# Side-chain changes in a minibinder for a nicotinamide-nucleotide amidohydrolase family protein

The target is a nicotinamide-nucleotide amidohydrolase family protein from Bacteroidota.

Target sequence: MMAYGYDIDTINNISVLLQKKQETLAVAESVTAGQLQVAFSLADGATQIFQGGITAYNIGQKARHLHVDPVHAGNCNCVSEKVAIQMAMQVATMFTADWGIAITGYASPVPEEGIEERFAHYAICYQQKPVRCGRIVEKEEDVIAVRTNFTNILLQKFYEACKQISI

Starting binder: SKQRKEDLILLKVVYDSLKEQAENEHVSNAEVKEMAYNIFKAWAGEGSTLGARLASEVAAAPPDADKILAIVKKYVEELAQ

This is the structural model for those sequences.
Amino acid sequence: MMAYGYDIDTINNISVLLQKKQETLAVAESVTAGQLQVAFSLADGATQIFQGGITAYNIGQKARHLHVDPVHAGNCNCVSEKVAIQMAMQVATMFTADWGIAITGYASPVPEEGIEERFAHYAICYQQKPVRCGRIVEKEEDVIAVRTNFTNILLQKFYEACKQISI
Amino acid sequence: SKQRKEDLILLKVVYDSLKEQAENEHVSNAEVKEMAYNIFKAWAGEGSTLGARLASEVAAAPPDADKILAIVKKYVEELAQ
């Protein structure tokens, strides 16, 4: 079921798993511009599981707050699996959370830089170890829809990781 | 041991994540290698001996997703014994 465009069933399933383990999460986002944080705020029991998050929208803020390697980030315009991993690991440390989740990418083409696709790199970290990373490509043209789709896909990836670790 | 069981669980999650990415038409074989390397390098940075071994073997392997997955699966099987 979708609430405000977010997969509320997945959000609440994540919340149940994390509450059972007394675990928490934090999020670092760029392209989704706060939508991932909004999504987790909708969870039943959000105050028990959601430590917070940060939107870091340029290389300087990613380097300053998330300790992203600015040389590497400059070479990939902050969009790579390495940047996503660095963001996820540091946000978990920043908020003293068991889980860190990060996403960086493009919700619109940037033709002047040769970016014709809408895509993002994401990473999921558990207890200071990255356990998932990946690349999501979207063909939707509406920027808000693209960001919401990135958010919902990442929620599903996170739920899958939570289930696997809960066994 | 408890550490061995935890390592096994996390490594299985990593294996499944890399396999999913190897099946993703938008991800190249070289990118699968880079994803694996970056994950295990981060584990090594946190003091994981398993992470250090995996990062080293992944770095030495060609950019072939099937070979990267085989390296990770080898370690999953060793931990499961």
């Amino acid at each position: 079921m979708m609430a405000y465009g977010y997969d509320i069933d997945t959000i609440n399933n994540i919340s149940v798993l994390l509450q059972k383990k007394q675990e928490t999460l934090a999020v670092a986002e760029s392209v989704t511009a706060g939508q991932l944080q909004v999504a987790f705020s909708l969870a039943d029991g959000a105050t028990q599981i959601f430590q917070g998050g940060i939107t870091a929208y340029n290389i300087g803020q990613k380097a300053r707050h998330l300790h992203v390697d600015p040389v590497h980030a400059g070479n990939c315009n902050c969009v790579s699996e390495k940047v996503a991993i660095q963001m996820a690991m540091q946000v978990a440390t920043m908020f003293t959370a068991d889980w860190g989740i990060a996403i960086t990418g493009y919700a619109s083409p940037v033709p002047e830089e040769g970016i014709e696709e809408r895509f993002a790199h994401y990473a999921i970290c558990y207890q200071q170890k990255p356990v998932r990373c990946g690349r999501i490509v979207e063909k939707e043209e509406d920027v808000i829809a693209v960001r919401t789709n990135f958010t919902n896909i990442l929620l599903q990836k996170f739920y899958e990781a939570c289930k696997q670790i809960s066994i | 041991s408890k550490q061995r069981k935890e390592d096994l669980i996390l490594l299985k999650v990593v294996y499944d994540s890399l396999k999913e990415q190897a099946e993703n038409e938008h991800v190249s074989n070289a990118e699968v290698k880079e994803m694996a390397y970056n994950i295990f390098k981060a584990w090594a940075g946190e003091g994981s001996t398993l992470g250090a071994r995996l990062a080293s073997e992944v770095a030495a392997a060609p950019p072939d997703a099937d070979k990267i997955l085989a390296i990770v699966k080898k370690y999953v099987e060793e931990l499961a014994q």

All structures here are computer models, and all binding effects are predicted from them rather than measured.

## Contacts along the target's strand

According to the structural model, Q21E+W43Y increases binding relative to the starting binder. In helix 1, Glu21 keeps the glutamine's contact with target Gly134 and its hydrogen bond to the Arg135 backbone. In helix 2, Tyr43, like tryptophan, lies against target Lys129 and Pro130 and bonds to the Pro130 backbone. A negative charge may suit the vicinity of Arg135, but the contacts do not explain the gain. This variant becomes the reference.

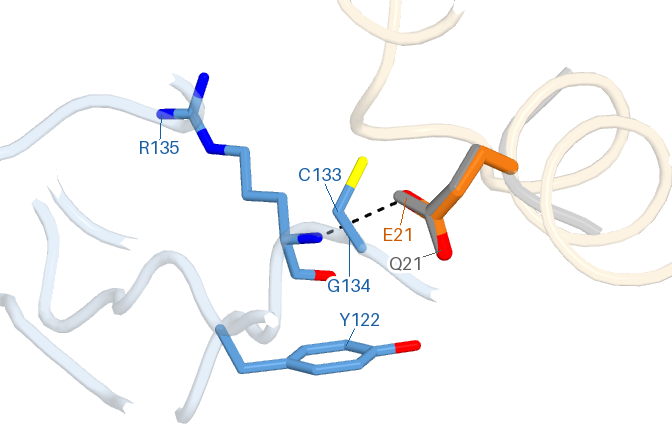
Q21E near target Gly134 and Arg135, with the old side chain in gray, the new one in orange and target residues in blue. Only one of the repeated predictions is pictured each time, with dashes for its possible hydrogen bonds; the text follows the consensus of the predictions, so the two can differ.

Variant E21K+E34R gives a large predicted loss of affinity. Glu21 bonds to the target Arg135 backbone, while Glu34 in helix 2 sits near the like-charged target Glu81. Although Arg34 might relieve that repulsion, the variant has no reliable binding mode, possibly because Lys21 cannot accept a hydrogen bond.

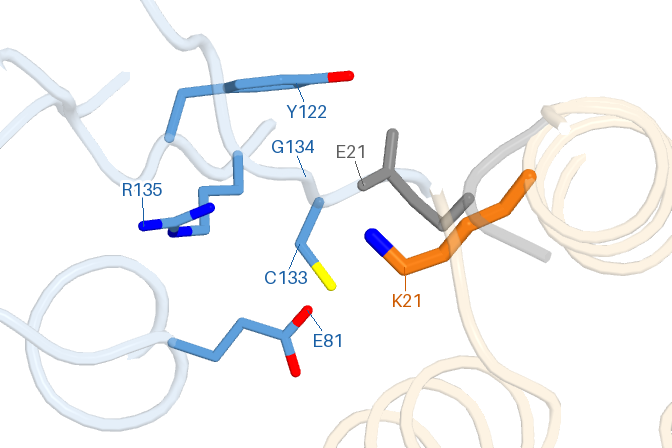
E21K with target Glu81, Gly134 and Arg135.

Following I39V, the target is expected to be bound far more weakly than by the reference. Ile39 in helix 2 rests on target Pro130 and Cys133, whereas Val39 meets Pro70 and Val71 in a different binding orientation. Removing one methylene group apparently leaves the original site underfilled.

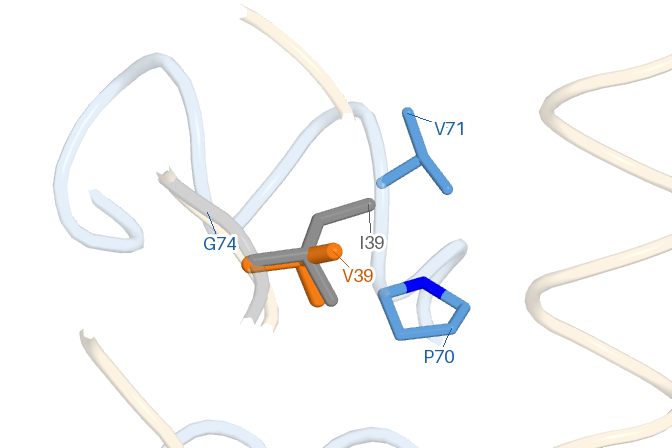
I39V near target Pro70 and Val71, with the old binder superimposed on the new pose.

In the model, E21P sharply decreases binding. The binder can no longer be placed with confidence. Proline lacks the polar group to match Glu21's bond to the target Arg135 backbone, and may also distort helix 1.

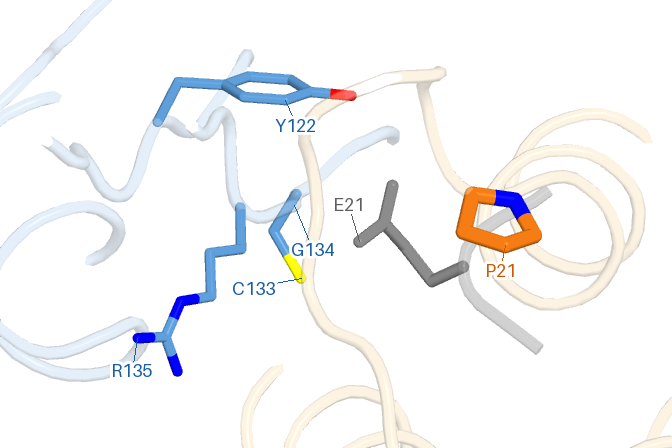
E21P overlaid on the earlier pose, beside target Gly134 and Arg135.

## Helix 1 around binder position 17

Variant S17N yields a predicted gain in affinity. Both serine and asparagine touch target Arg132 and hydrogen-bond to the Cys133 backbone. The longer amide, which can both donate and accept hydrogen bonds, may meet the strand with better geometry. Asn17 is carried into the reference.

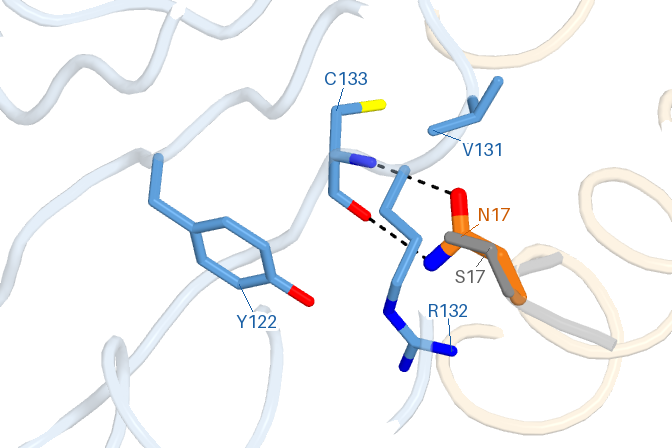
S17N with target Arg132 and Cys133.

With V13S+N17Q+Y43S, modelled binding is much weaker than for the reference. No dependable pose remains. The serines remove nonpolar surface from Val13, which covers target Val131 and Gln164, and from Tyr43, which covers Lys129 and Pro130. Gln17 may also overreach the target Cys133 backbone, but these effects cannot be separated.

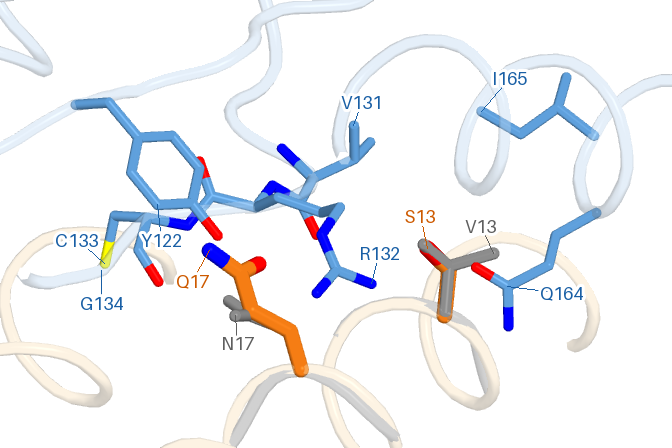
N17Q and V13S overlaid on the earlier pose, near target Val131, Cys133 and Gln164.

The model indicates that D16S+N17V greatly reduces binding. In the reference, Asp16 bonds to target Gln164 and Asn17 to the Cys133 backbone, while the variant's placement is uncertain. Serine may be too short for the first bond, and valine's side chain cannot form the second.

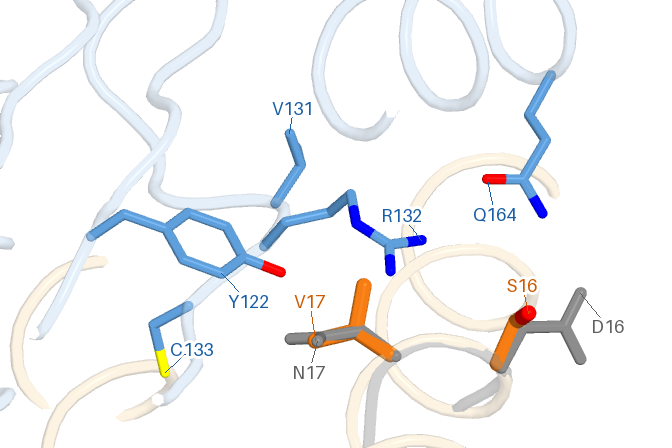
N17V and D16S overlaid on the earlier pose, near target Cys133 and Gln164.

For N17D, the prediction is a large loss of affinity. Aspartate matches asparagine in size and could in principle attract target Arg132, yet no convincing complex forms. Unlike serine and asparagine, it cannot donate a side-chain hydrogen bond, which suggests that the target Cys133 backbone needs a donor here.

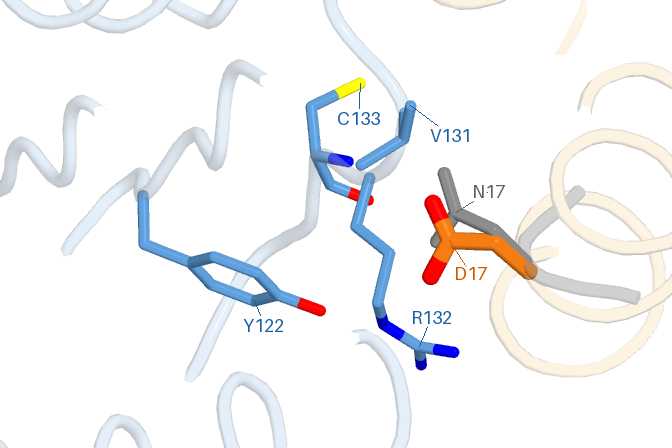
N17D overlaid on the earlier pose, beside target Arg132 and Cys133.

## Helix 2 and the preceding loop

After I39F, the target is predicted to be held far less well than by the reference. The binder has no well-defined position, perhaps because the ring overfills the space isoleucine occupies against target Pro130 and Cys133. Together with the valine result, this implies a close fit.

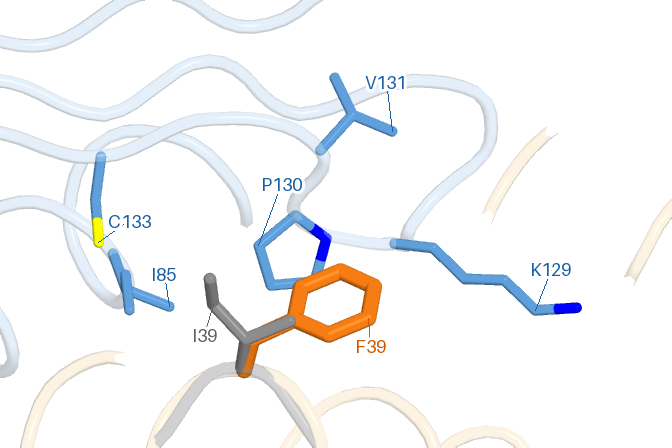
I39F overlaid on the earlier pose, near target Ile85, Pro130 and Cys133.

According to the model, N24H+Y43F strongly decreases binding. In the loop, His24 loses asparagine's bond to the target Arg135 backbone and only grazes Lys157. Phe43 still covers target Lys129 and Pro130 but lacks the hydroxyl that bonds to the backbone. Binder Asn17 shifts its bonding from target Cys133 to Val131 and Arg132, while binder Asp16 and Glu20 lose their links to Gln164 and Lys157. Either change could drive this rearrangement.

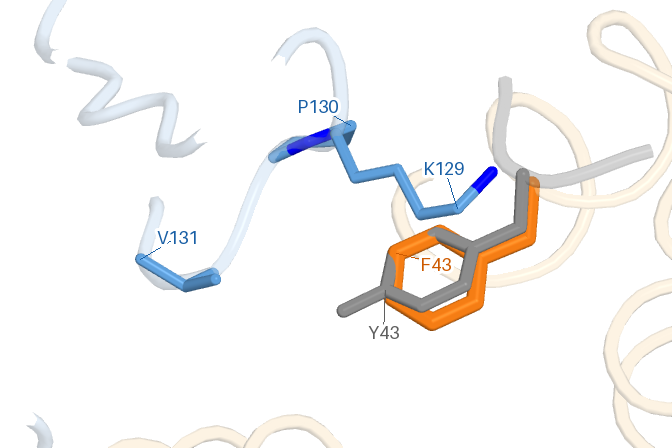
Y43F with target Lys129, Pro130 and Val131.

Variant N38K+I39V+E46A shows a steep drop in predicted affinity. No trustworthy pose is found. Lys38 would put a positive charge where asparagine touches target Lys82, and Ala46 would shorten a side chain lying against Met89 and Gln128. I39V is very unfavorable alone, so little can be concluded about the other two changes.

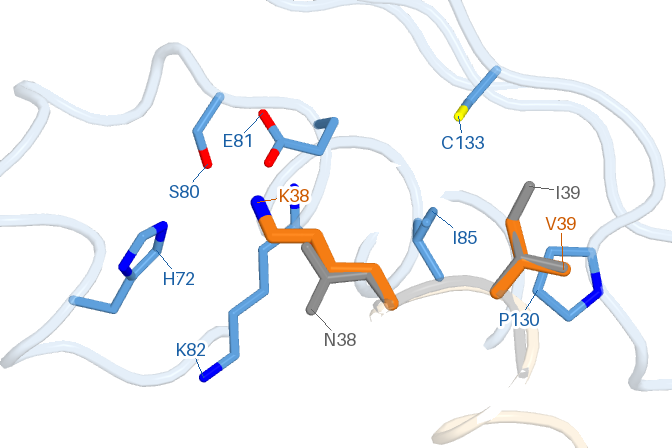
I39V and N38K overlaid on the earlier pose, near target Lys82, Pro130 and Cys133.

Following E31W+N38W+Y43W, the target is expected to be bound about as well as by the reference. Trp31 trades a salt bridge with target Arg135 for packing against it, Trp38 keeps the contact with Lys82, and Trp43 preserves the Pro130 backbone bond. Binder Asp7 gains a salt bridge to target Lys129, and binder Leu10 a contact with Val131. Gains and losses may cancel, and the reference is retained.

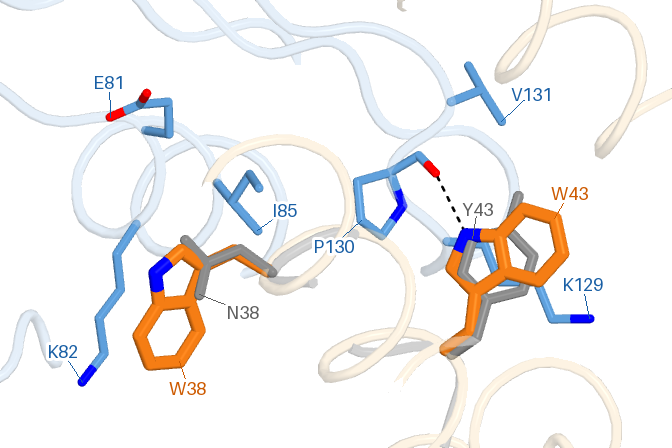
Y43W and N38W with target Lys82, Lys129 and Pro130.

Modelling indicates that H26M+N38H decreases binding. Met26 keeps the loop's contact with target Val137 and adds a bond from its own backbone to Arg135, while His38 still touches Lys82. Binder Asn17 gains a bond to target Arg132, but binder Asp16 and Asn24 lose theirs to Gln164 and the Arg135 backbone. Those indirect losses may outweigh the additions.

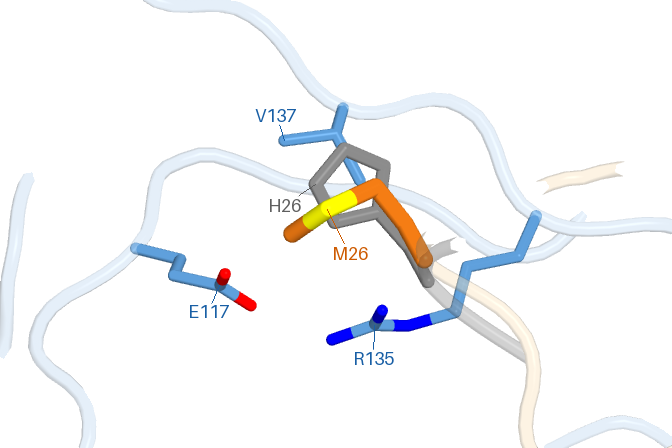
H26M with target Arg135 and Val137.

## The faces of both helices

Variant E21R+M35F+A42G brings a large computed loss of affinity. The model settles on no clear arrangement. Arg21 would place a positive charge near target Arg135, and Phe35 a rigid ring where flexible methionine fits against Glu81, Cys133 and Gly134. Gly42 removes the methyl group facing target Met89 and Pro130 and may loosen the helix. Any of these could contribute.

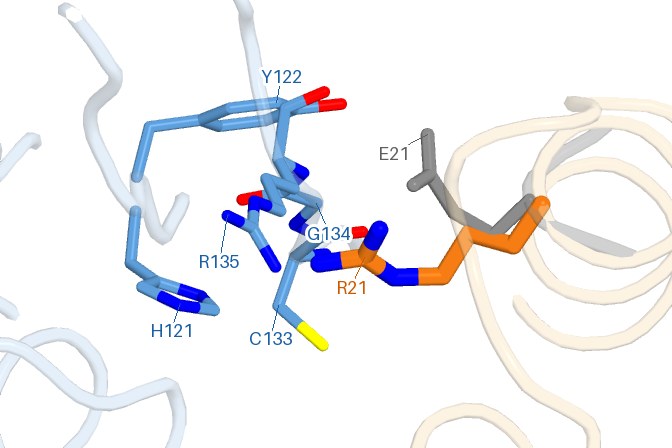
E21R overlaid on the earlier pose, beside target Gly134 and Arg135.

With N17Y+E20S+E31D, predicted binding falls far below that of the reference. The binding mode is unresolved. Tyrosine is probably too bulky for asparagine's place by target Cys133, and Ser20 cannot reproduce glutamate's salt bridges to Arg132 and Lys157. Asp31 shortens the side chain that pairs with target Arg135, though its share of the effect is unknown.

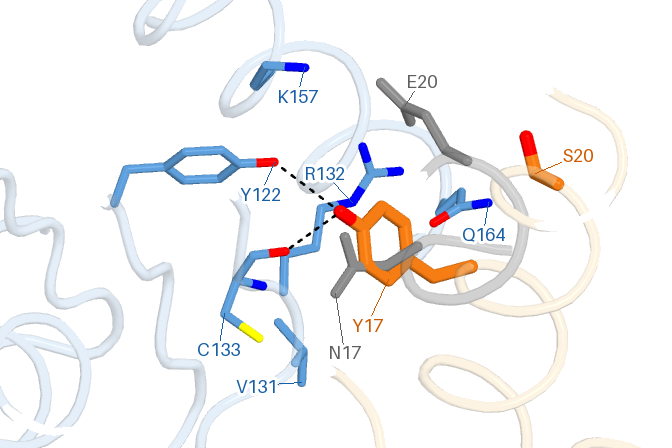
N17Y and E20S with target Arg132, Cys133 and Lys157.

According to the structural model, D16T+E31D+Y43W increases binding. Thr16 keeps the hydrogen bond to target Gln164 and now also packs against it, while Asp31 loses the Arg135 salt bridge and has no stable contact. Trp43 maintains the interactions with target Lys129 and Pro130. Binder Asp7 pairs with target Lys129, and binder Leu10 gains contacts with Tyr126 and Val131. The added packing plausibly helps, although no single change can be credited. All three enter the reference.

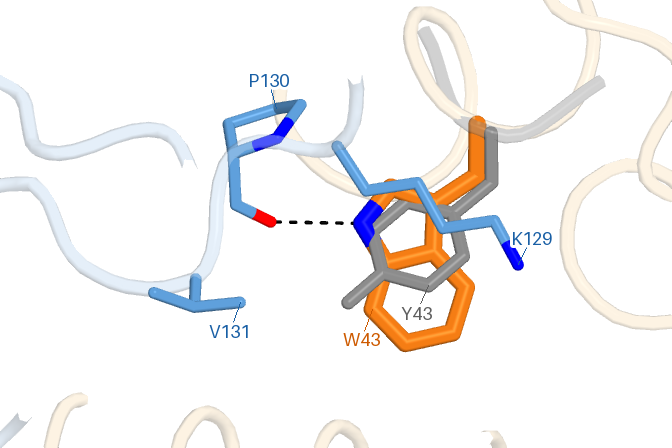
Y43W with target Lys129, Pro130 and Val131.

Variant Q3E+I9V has about the same predicted affinity as the reference. Early in helix 1, Gln3 only brushes target Lys129, and Glu3 makes no lasting contact. Val9 touches target Ile165 as isoleucine does, suggesting some tolerance of size there. Neither change is kept.

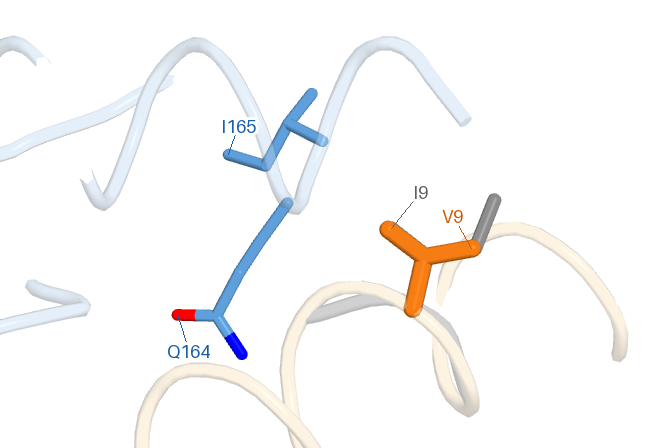
I9V with target Gln164 and Ile165.

## The resulting interface

The best design carries D16T+S17N+Q21E+E31D, with position 43 restored to tryptophan. Its interface is modelled with confidence, and it is predicted to bind far better than the starting binder.

Final binder: SKQRKEDLILLKVVYTNLKEEAENEHVSNADVKEMAYNIFKAWAGEGSTLGARLASEVAAAPPDADKILAIVKKYVEELAQ

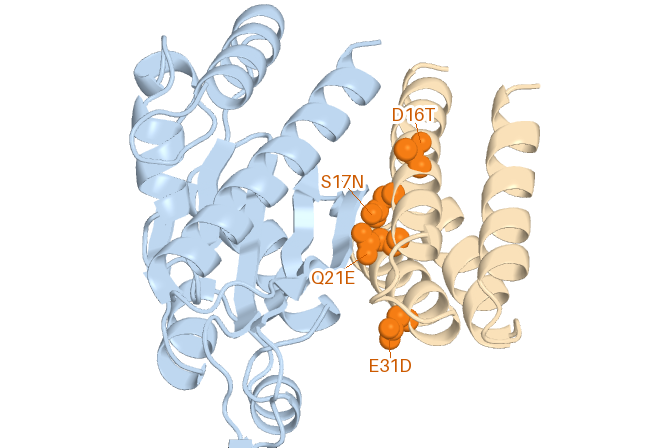
The final complex, with the target in pale blue, the binder in pale orange and side chains that differ from the start as orange spheres.

The predictions favor a binder that hydrogen-bonds to the backbone of the target's strand. Binder position 17 suits a small donor toward Cys133, with asparagine preferred to serine. Glu21 and Asn24 engage the Arg135 backbone, and position 43 suits an aromatic donor, tryptophan or tyrosine, toward Pro130.

Nonpolar side chains support these bonds. Binder Ile39 fits closely against target Pro130 and Cys133, flanked by Met35 and Ala42, while binder Leu10, Val13 and Val14 cover target Val131. The favored design also pairs its Asp7 and Glu20 with target Lys129, Arg132 and Lys157, and sets its Thr16 against Gln164. Binder positions 3, 9, 31 and 38 appear more tolerant.

The predictions argue most directly against aspartate at binder position 17, proline at 21, and valine or phenylalanine at 39. Positive charge at 21, other replacements at 17 and loss of the donor at 43 also look unfavorable, but that evidence comes only from combined changes.